The target is a DUF4377 domain-containing protein from Leeuwenhoekiella.

Target sequence: MKHILTLVLLCICLFSCTNDDDEDSQTVNLKVNHYRNTGVGEGQYLTLLIQEEEAIGSSEWSRLYRPIEDFNYVPGKIYDLTVEKMKVKNPPADGSSIRYKLIRINNTEDVDADTTFEIDLKSHGNNFVRLDSGFSILNEIEIDCNLLCDEMTQKLETQDRVIGNFKHAFPNGIVLLAIN

Starting minibinder: QFEYTEADLARFMARRRRQMKRIGMDELPEEERERIEELAEEFFEAQFEADVGDAYFFDYDEFLDFLEEQ

This is the structural model for those sequences.
């Protein structure tokens, strides 16, 4: 009796371990940009900037709010990836319906140290800048605002959208070059 | 290319409503709220047709930019 009940429980566990939210999946190529941008979903986020398949090489980038699983993002590099794109059948109410998981890094390219890029510091009244022991984006990316700290603060107080022009300050910071 | 379900759209719209409520836009007149609902569905479909990134996730800033283009 104990062995029969144990086998039944084991079979039940096996069915439970085969996840009913099996994911449809496909293999896709992604390009990941060398800097992150800000965005608003359920809250405020630093997002990857990606191009998928036919979009690779275009002038437009899409925000990705969730990390790519098994991928260690390093700013200052443009990545060519092969990933598994998975649609979760029954995601949690606060979860994403799409997951990306790294299969392989096909190429990385270091950008020049003087490469510039734009980040939304404030968008539609959402201020992404934090001031603790220094300025940062969402307490994740340190901002060296140089001689522009007061101008940045004033524009953040008076404008609904503020865009910063930056260069990288490796390993994980940025230097403010201009504000619009 | 994946297909979306009515549940996917419902989750997208629920996230949109939570964001709109958080900033007080649920206080708009009913006609304006209904128009925004229609535009949110169009936005979802446009993102999904593009088949790029996480079209099922409500990007609030992208949606507001979309509204400004209408």

Every structure and change in binding here is predicted, not measured.

Introduced into the starting binder, aspartate 51 to asparagine, aspartate 54 to proline, tyrosine 56 to histidine and tyrosine 60 to alanine produce a large predicted loss in binding. Originally, binder Asp54 hydrogen-bonds to target Ser96, and binder Tyr56 rests against target Lys87, Ser97 and Ile98. Proline cannot make that bond, and histidine offers a smaller, more polar ring. The variant cannot be placed reliably, so these explanations are inferences.

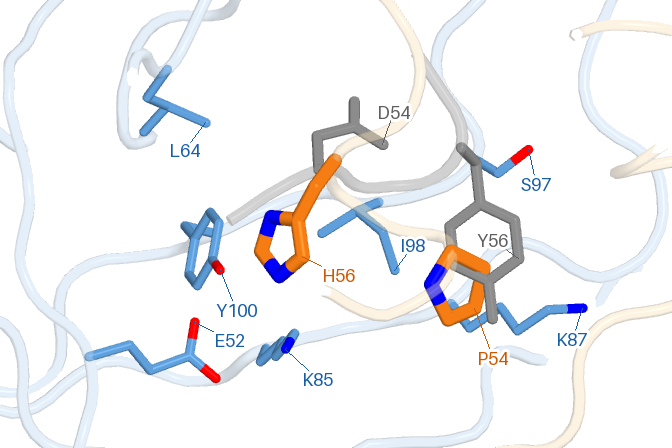
Tyrosine 56 to histidine and aspartate 54 to proline, overlaid on the earlier pose near target Lys87 and Ile98, with old side chains gray, new ones orange and target residues blue. Each close-up shows one of several predicted models, with close polar atoms joined by dashes; some don't hold up in repeat predictions, and the text doesn't count them.

With arginine 18 to tyrosine, arginine 22 to serine, aspartate 54 to leucine and tyrosine 56 to threonine, predicted binding is far weaker than at the start. The same two loop positions change, and binder Arg18 gives up its salt bridge to target Glu42. Any of these could explain why no dependable complex emerges.

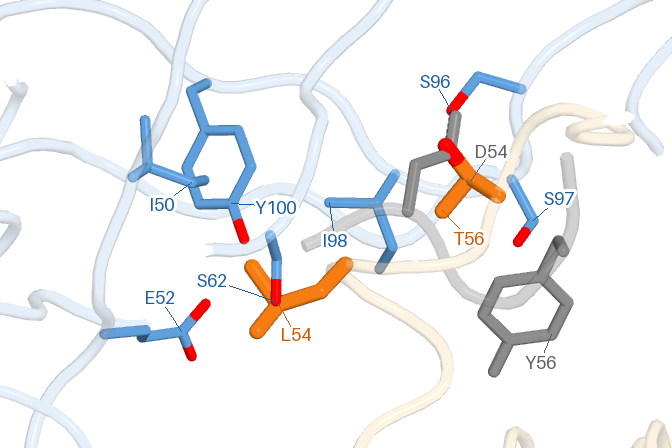
Aspartate 54 to leucine and tyrosine 56 to threonine near target Ser96 and Ile98.

Set against the start, a design with tyrosine 56 to phenylalanine and phenylalanine 57 to tyrosine shows superior predicted binding and becomes the working design. Binder Phe56 keeps the old packing, so the hydroxyl there looks dispensable. Binder Tyr57 still lies against target Gly41 and Tyr65, but also reaches Ser96 and hydrogen-bonds to the Glu42 backbone. That added bond plausibly drives the gain, though neither substitution is tested alone.

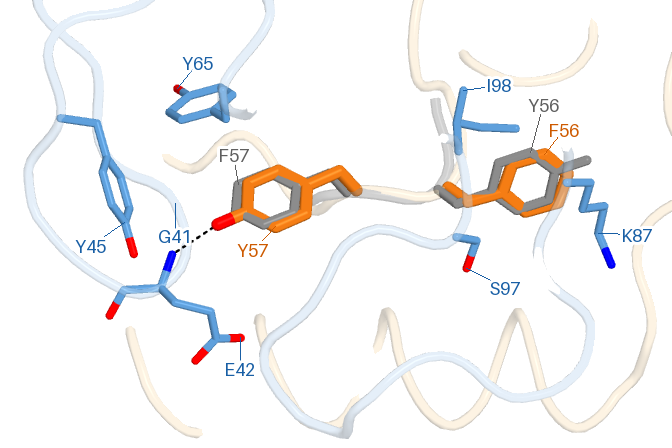
Phenylalanine 57 to tyrosine and tyrosine 56 to phenylalanine near target Glu42, Tyr65 and Ile98.

Next are glutamine 1 to arginine and glycine 53 to alanine. Predicted verdict: neutral, so neither is kept. Binder position 1 only grazes target Gln26 either way. The Ala53 methyl adds packing against target Ile50 and Glu52, perhaps offset by lost hydrogen bonds from its backbone to Glu52 and from binder Gln19 to target Gly41.

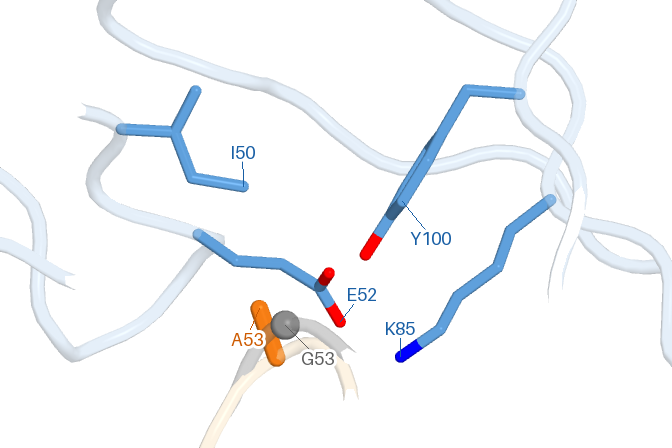
Glycine 53 to alanine among target Ile50, Glu52, Lys85 and Tyr100.

Engineered into the working design, phenylalanine 56 to leucine and phenylalanine 58 to alanine greatly loosen predicted binding. Leucine is hydrophobic but may not replace a flat ring against target Lys87 and Ile98. Binder Phe58 hardly meets the target, although it could support the loop's shape.

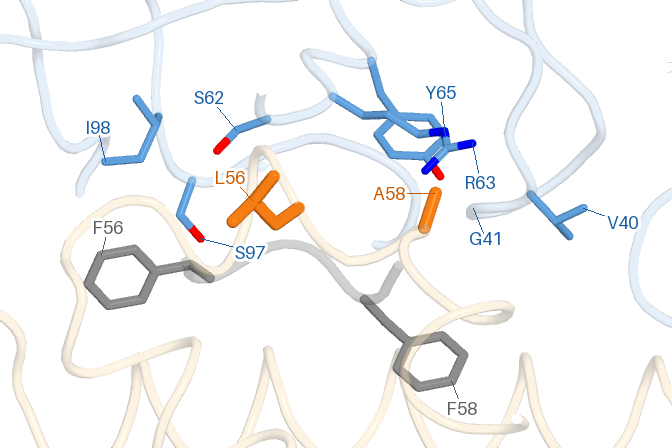
Phenylalanine 56 to leucine and phenylalanine 58 to alanine, overlaid near target Val40 and Ile98.

Introducing phenylalanine 2 to alanine and leucine 64 to glutamine produces a large predicted loss. Binder Phe2 nestles among target Asp24 to Gln26, Lys85 to Lys87, and Ile98, a surface a methyl cannot cover. Binder Leu64, in the third helix, leans on target His124, so a polar replacement may also cost something.

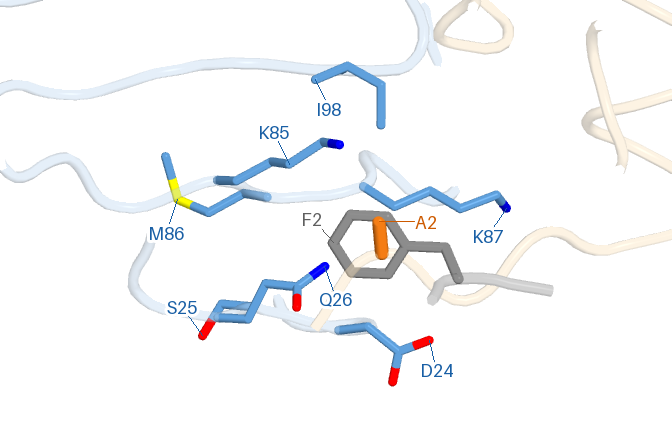
Phenylalanine 2 to alanine, overlaid near target Gln26, Met86 and Ile98.

With phenylalanine 56 to alanine and leucine 64 to isoleucine, computed binding is much weaker than in the working design. Removing the ring from target Lys87, Ser97 and Ile98 seems the likelier cause, although isoleucine's branching near the backbone could disturb the binder's helix.

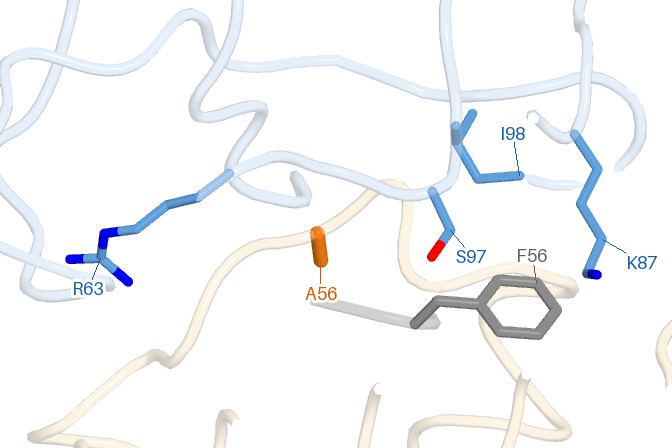
Phenylalanine 56 to alanine, overlaid near target Lys87, Ser97 and Ile98.

Set against the working design, phenylalanine 2 to isoleucine with aspartate 61 to leucine gives far inferior predicted binding. Hydrophobicity alone may not replace the shape of binder Phe2. Binder Asp61 sits against target Val40 and His124, where losing its charge could also matter.

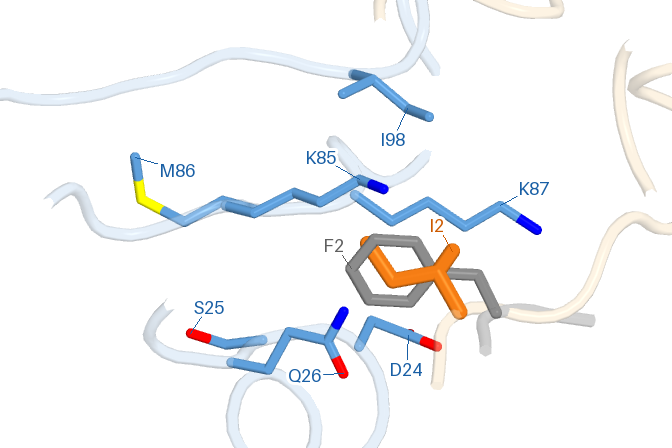
Phenylalanine 2 to isoleucine near target Gln26, Lys85 and Lys87.

Another design carries glutamate 3 to leucine and arginine 18 to tyrosine. Predicted verdict: a large loss. Binder Glu3 only brushes target Lys87, so suspicion falls on position 18 in the first helix, where neutral tyrosine cannot keep the salt bridge to target Glu42.

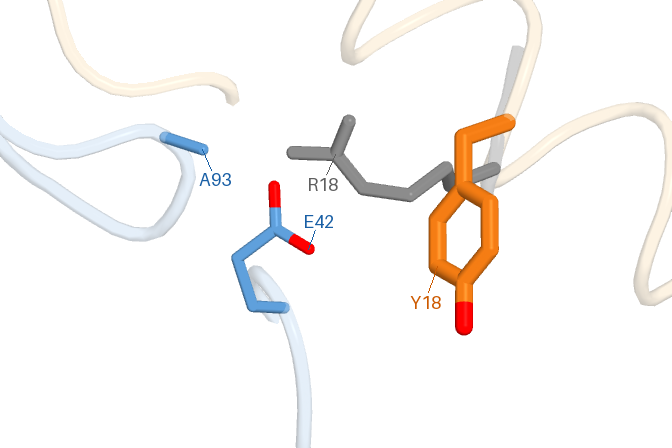
Arginine 18 to tyrosine near target Glu42 and Ala93.

Built into the working design, phenylalanine 2 to leucine and glutamine 19 to glutamate sharply loosen modelled binding. Besides removing the ring, this replaces a binder amide that hydrogen-bonds to the target's Gly41 and Glu42 backbone. Charged glutamate cannot donate hydrogen bonds and may repel Glu42.

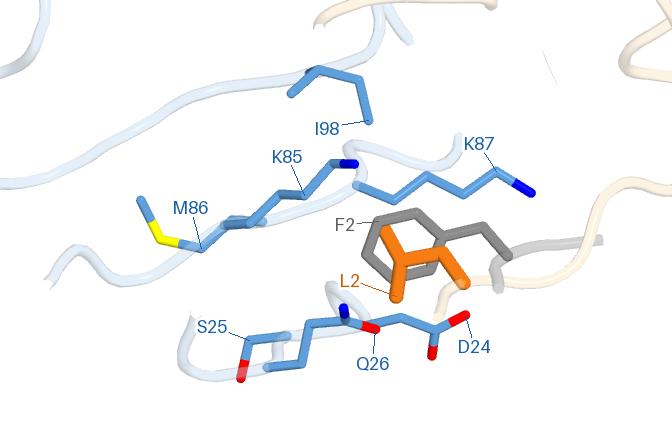
Phenylalanine 2 to leucine near target Asp24, Met86 and Ile98.

Introduced together, aspartate 8 to tryptophan, arginine 11 to valine, aspartate 54 to serine and tyrosine 60 to phenylalanine produce a steep predicted loss. Tryptophan forfeits the salt bridge to target Lys87, while the shorter valine and serine may no longer reach target Pro91 and Ser96, respectively. Binder position 60 hydrogen-bonds through its backbone, making its missing hydroxyl a weaker suspect.

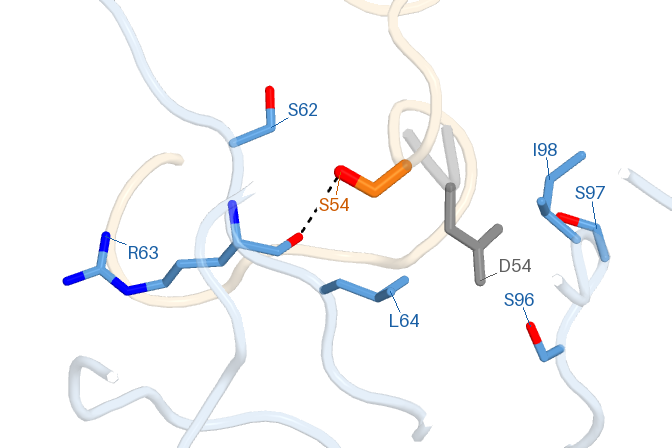
Aspartate 54 to serine near target Ser96, Ser97 and Ile98.

With aspartate 61 to isoleucine and aspartate 65 to tyrosine, binding is expected to be far weaker than in the working design. Both binder aspartates meet target His124, Asp65 through a hydrogen bond. Bulkier, uncharged side chains may suit this polar patch poorly.

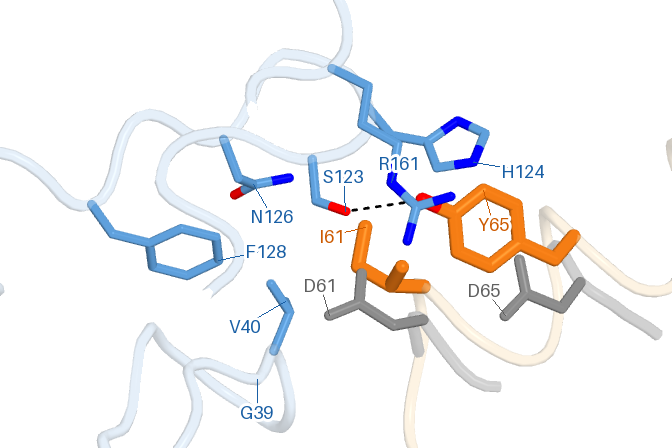
Aspartate 61 to isoleucine and aspartate 65 to tyrosine near target Val40, Ser123 and His124.

Compared with the working design, phenylalanine 2 to lysine, glutamine 19 to phenylalanine, aspartate 54 to methionine and glutamate 62 to tyrosine give much poorer predicted binding. Binder Lys2 would bring positive charge beside target Lys85 and Lys87, while Phe19 and Met54 lack the old hydrogen-bonding groups. Binder Glu62 only skims target Arg63 beforehand, so it may matter less.

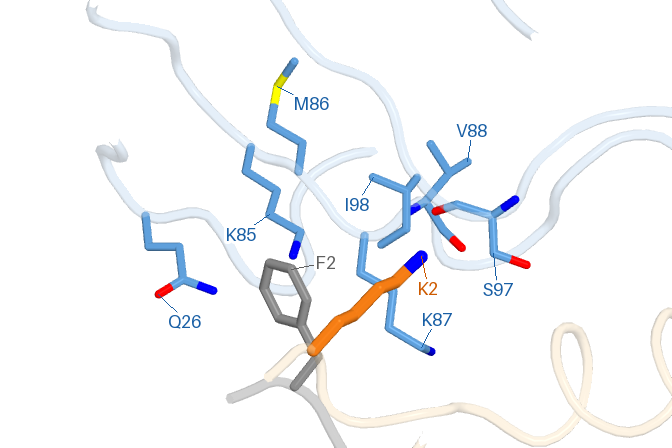
Phenylalanine 2 to lysine, overlaid near target Lys85 and Lys87.

Now take alanine 10 to glutamate, arginine 15 to asparagine, glycine 53 to alanine and leucine 64 to methionine. Predicted verdict: a gain, and all four join the working design. Binder Glu10 makes no lasting contact, Ala53 presses against target Glu52, and Met64 keeps the contact with target His124. Binder Asn15 loses the salt bridge to target Glu42, and Phe56 slips off target Ser97. In exchange, binder Arg11 hydrogen-bonds to the target's Gly95 backbone and Gln19 settles against Glu42. These mixed changes do not clearly explain the gain.

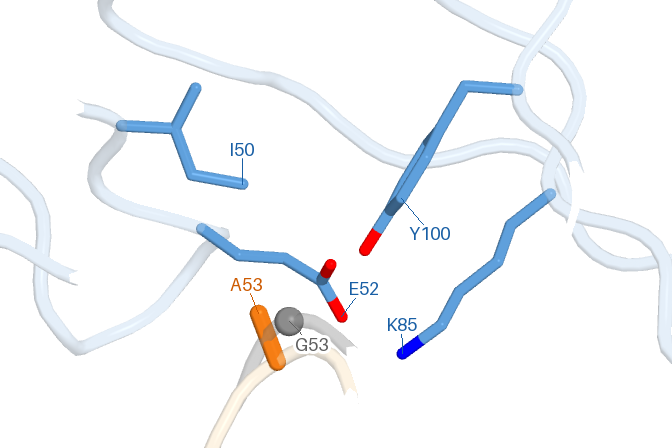
Glycine 53 to alanine near target Glu52 and Lys85.

Engineered into this working design, glutamine 19 to histidine and tyrosine 60 to alanine tighten predicted binding, and both are kept. Binder Ala60 retains the packing and backbone hydrogen bond with target Val40, so the ring appears unnecessary. This suggests that the first design, which also had Ala60, suffers from its other substitutions. Binder His19 loses glutamine's hydrogen bonds, and Arg18 loses one to target Ala93, so the contacts leave the improvement unexplained.

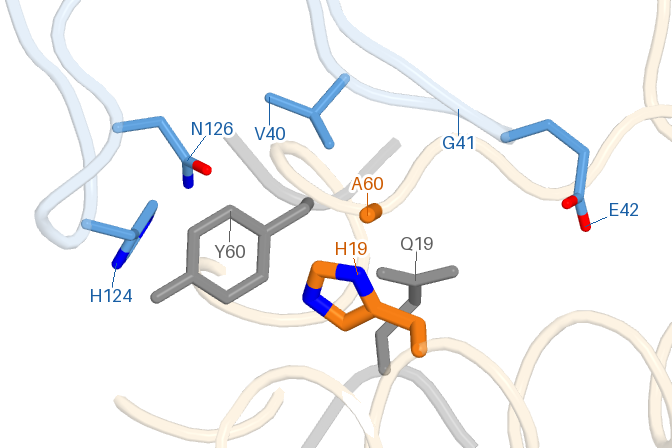
Glutamine 19 to histidine and tyrosine 60 to alanine near target Val40, Gly41 and Glu42.

Introducing glutamate 6 to alanine, arginine 11 to leucine, aspartate 54 to alanine and aspartate 59 to histidine produces a large predicted loss. Binder Arg11 now hydrogen-bonds to target Ser97 and the backbone of Pro92, Ala93 and Gly95, which leucine's side chain cannot do. The bonds from binder Asp54 and Asp59 to target Ser96 and Tyr65 are also at stake, whereas binder Glu6 has no stable target contact.

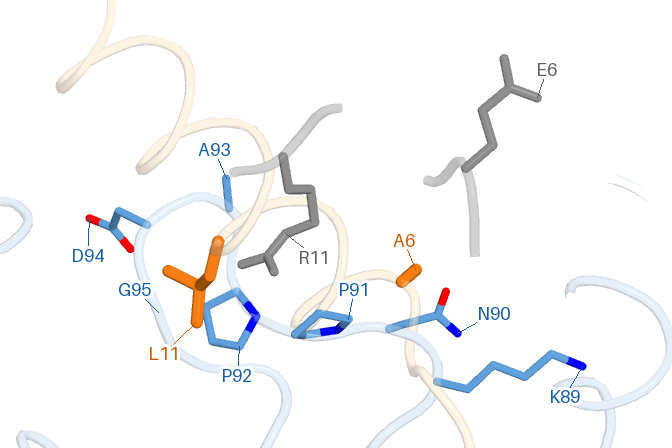
Arginine 11 to leucine and glutamate 6 to alanine, overlaid near target Pro91 to Gly95.

With phenylalanine 2 to asparagine, glutamate 3 to serine, aspartate 54 to glutamate and glutamate 62 to aspartate, predicted binding is far weaker than in the working design. Small, polar asparagine probably sacrifices the ring's broad packing. The acid swaps preserve charge but alter reach toward target Ser96 and Arg63, the latter a salt-bridge partner of binder Glu62.

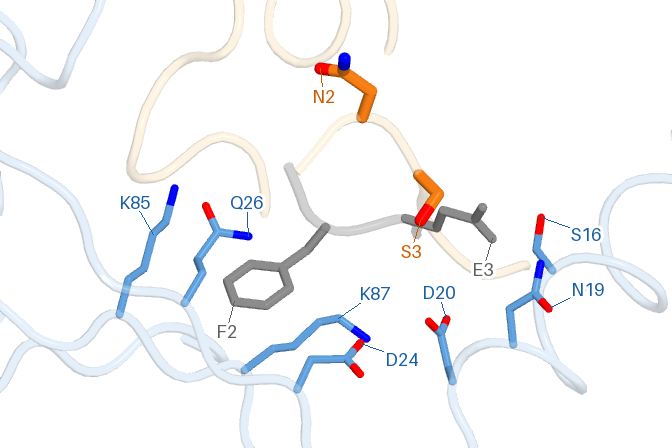
Phenylalanine 2 to asparagine and glutamate 3 to serine, overlaid near target Asp24, Gln26 and Lys87.

The best design, predicted to bind far better than the start, carries Glu10, Asn15, His19, Ala53, Phe56, Tyr57, Ala60 and Met64.

Its sequence: QFEYTEADLERFMANRRRHMKRIGMDELPEEERERIEELAEEFFEAQFEADVADAFYFDADEFMDFLEEQ

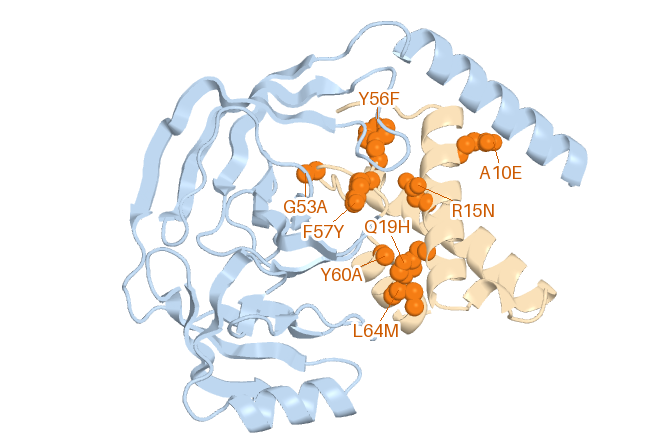
The final complex, with the target pale blue, the binder pale orange and substituted side chains as orange spheres.

The predictions favor aromatic rings against target Lys87 and Ile98: phenylalanine at binder position 2, and phenylalanine or tyrosine at 56. They also favor tyrosine at 57, which can both pack and hydrogen-bond to the target's Glu42 backbone. Alanine suffices at binder positions 53 and 60, where the backbone makes the hydrogen bonds.

Around these, the favored binder keeps Asp54 for target Ser96, Asp8 for Lys87, Arg11 for the Pro91 loop, Arg18 for Glu42 and Asp59 for Tyr65. Acids at binder positions 61, 62 and 65 face target Arg63, Ser123 and His124. The predictions argue against removing the rings at 2 and 56, replacing Asp54, or trading the charges at 11, 18 and 61 for hydrophobic groups. Because every design changes several residues, each single-position preference remains an inference.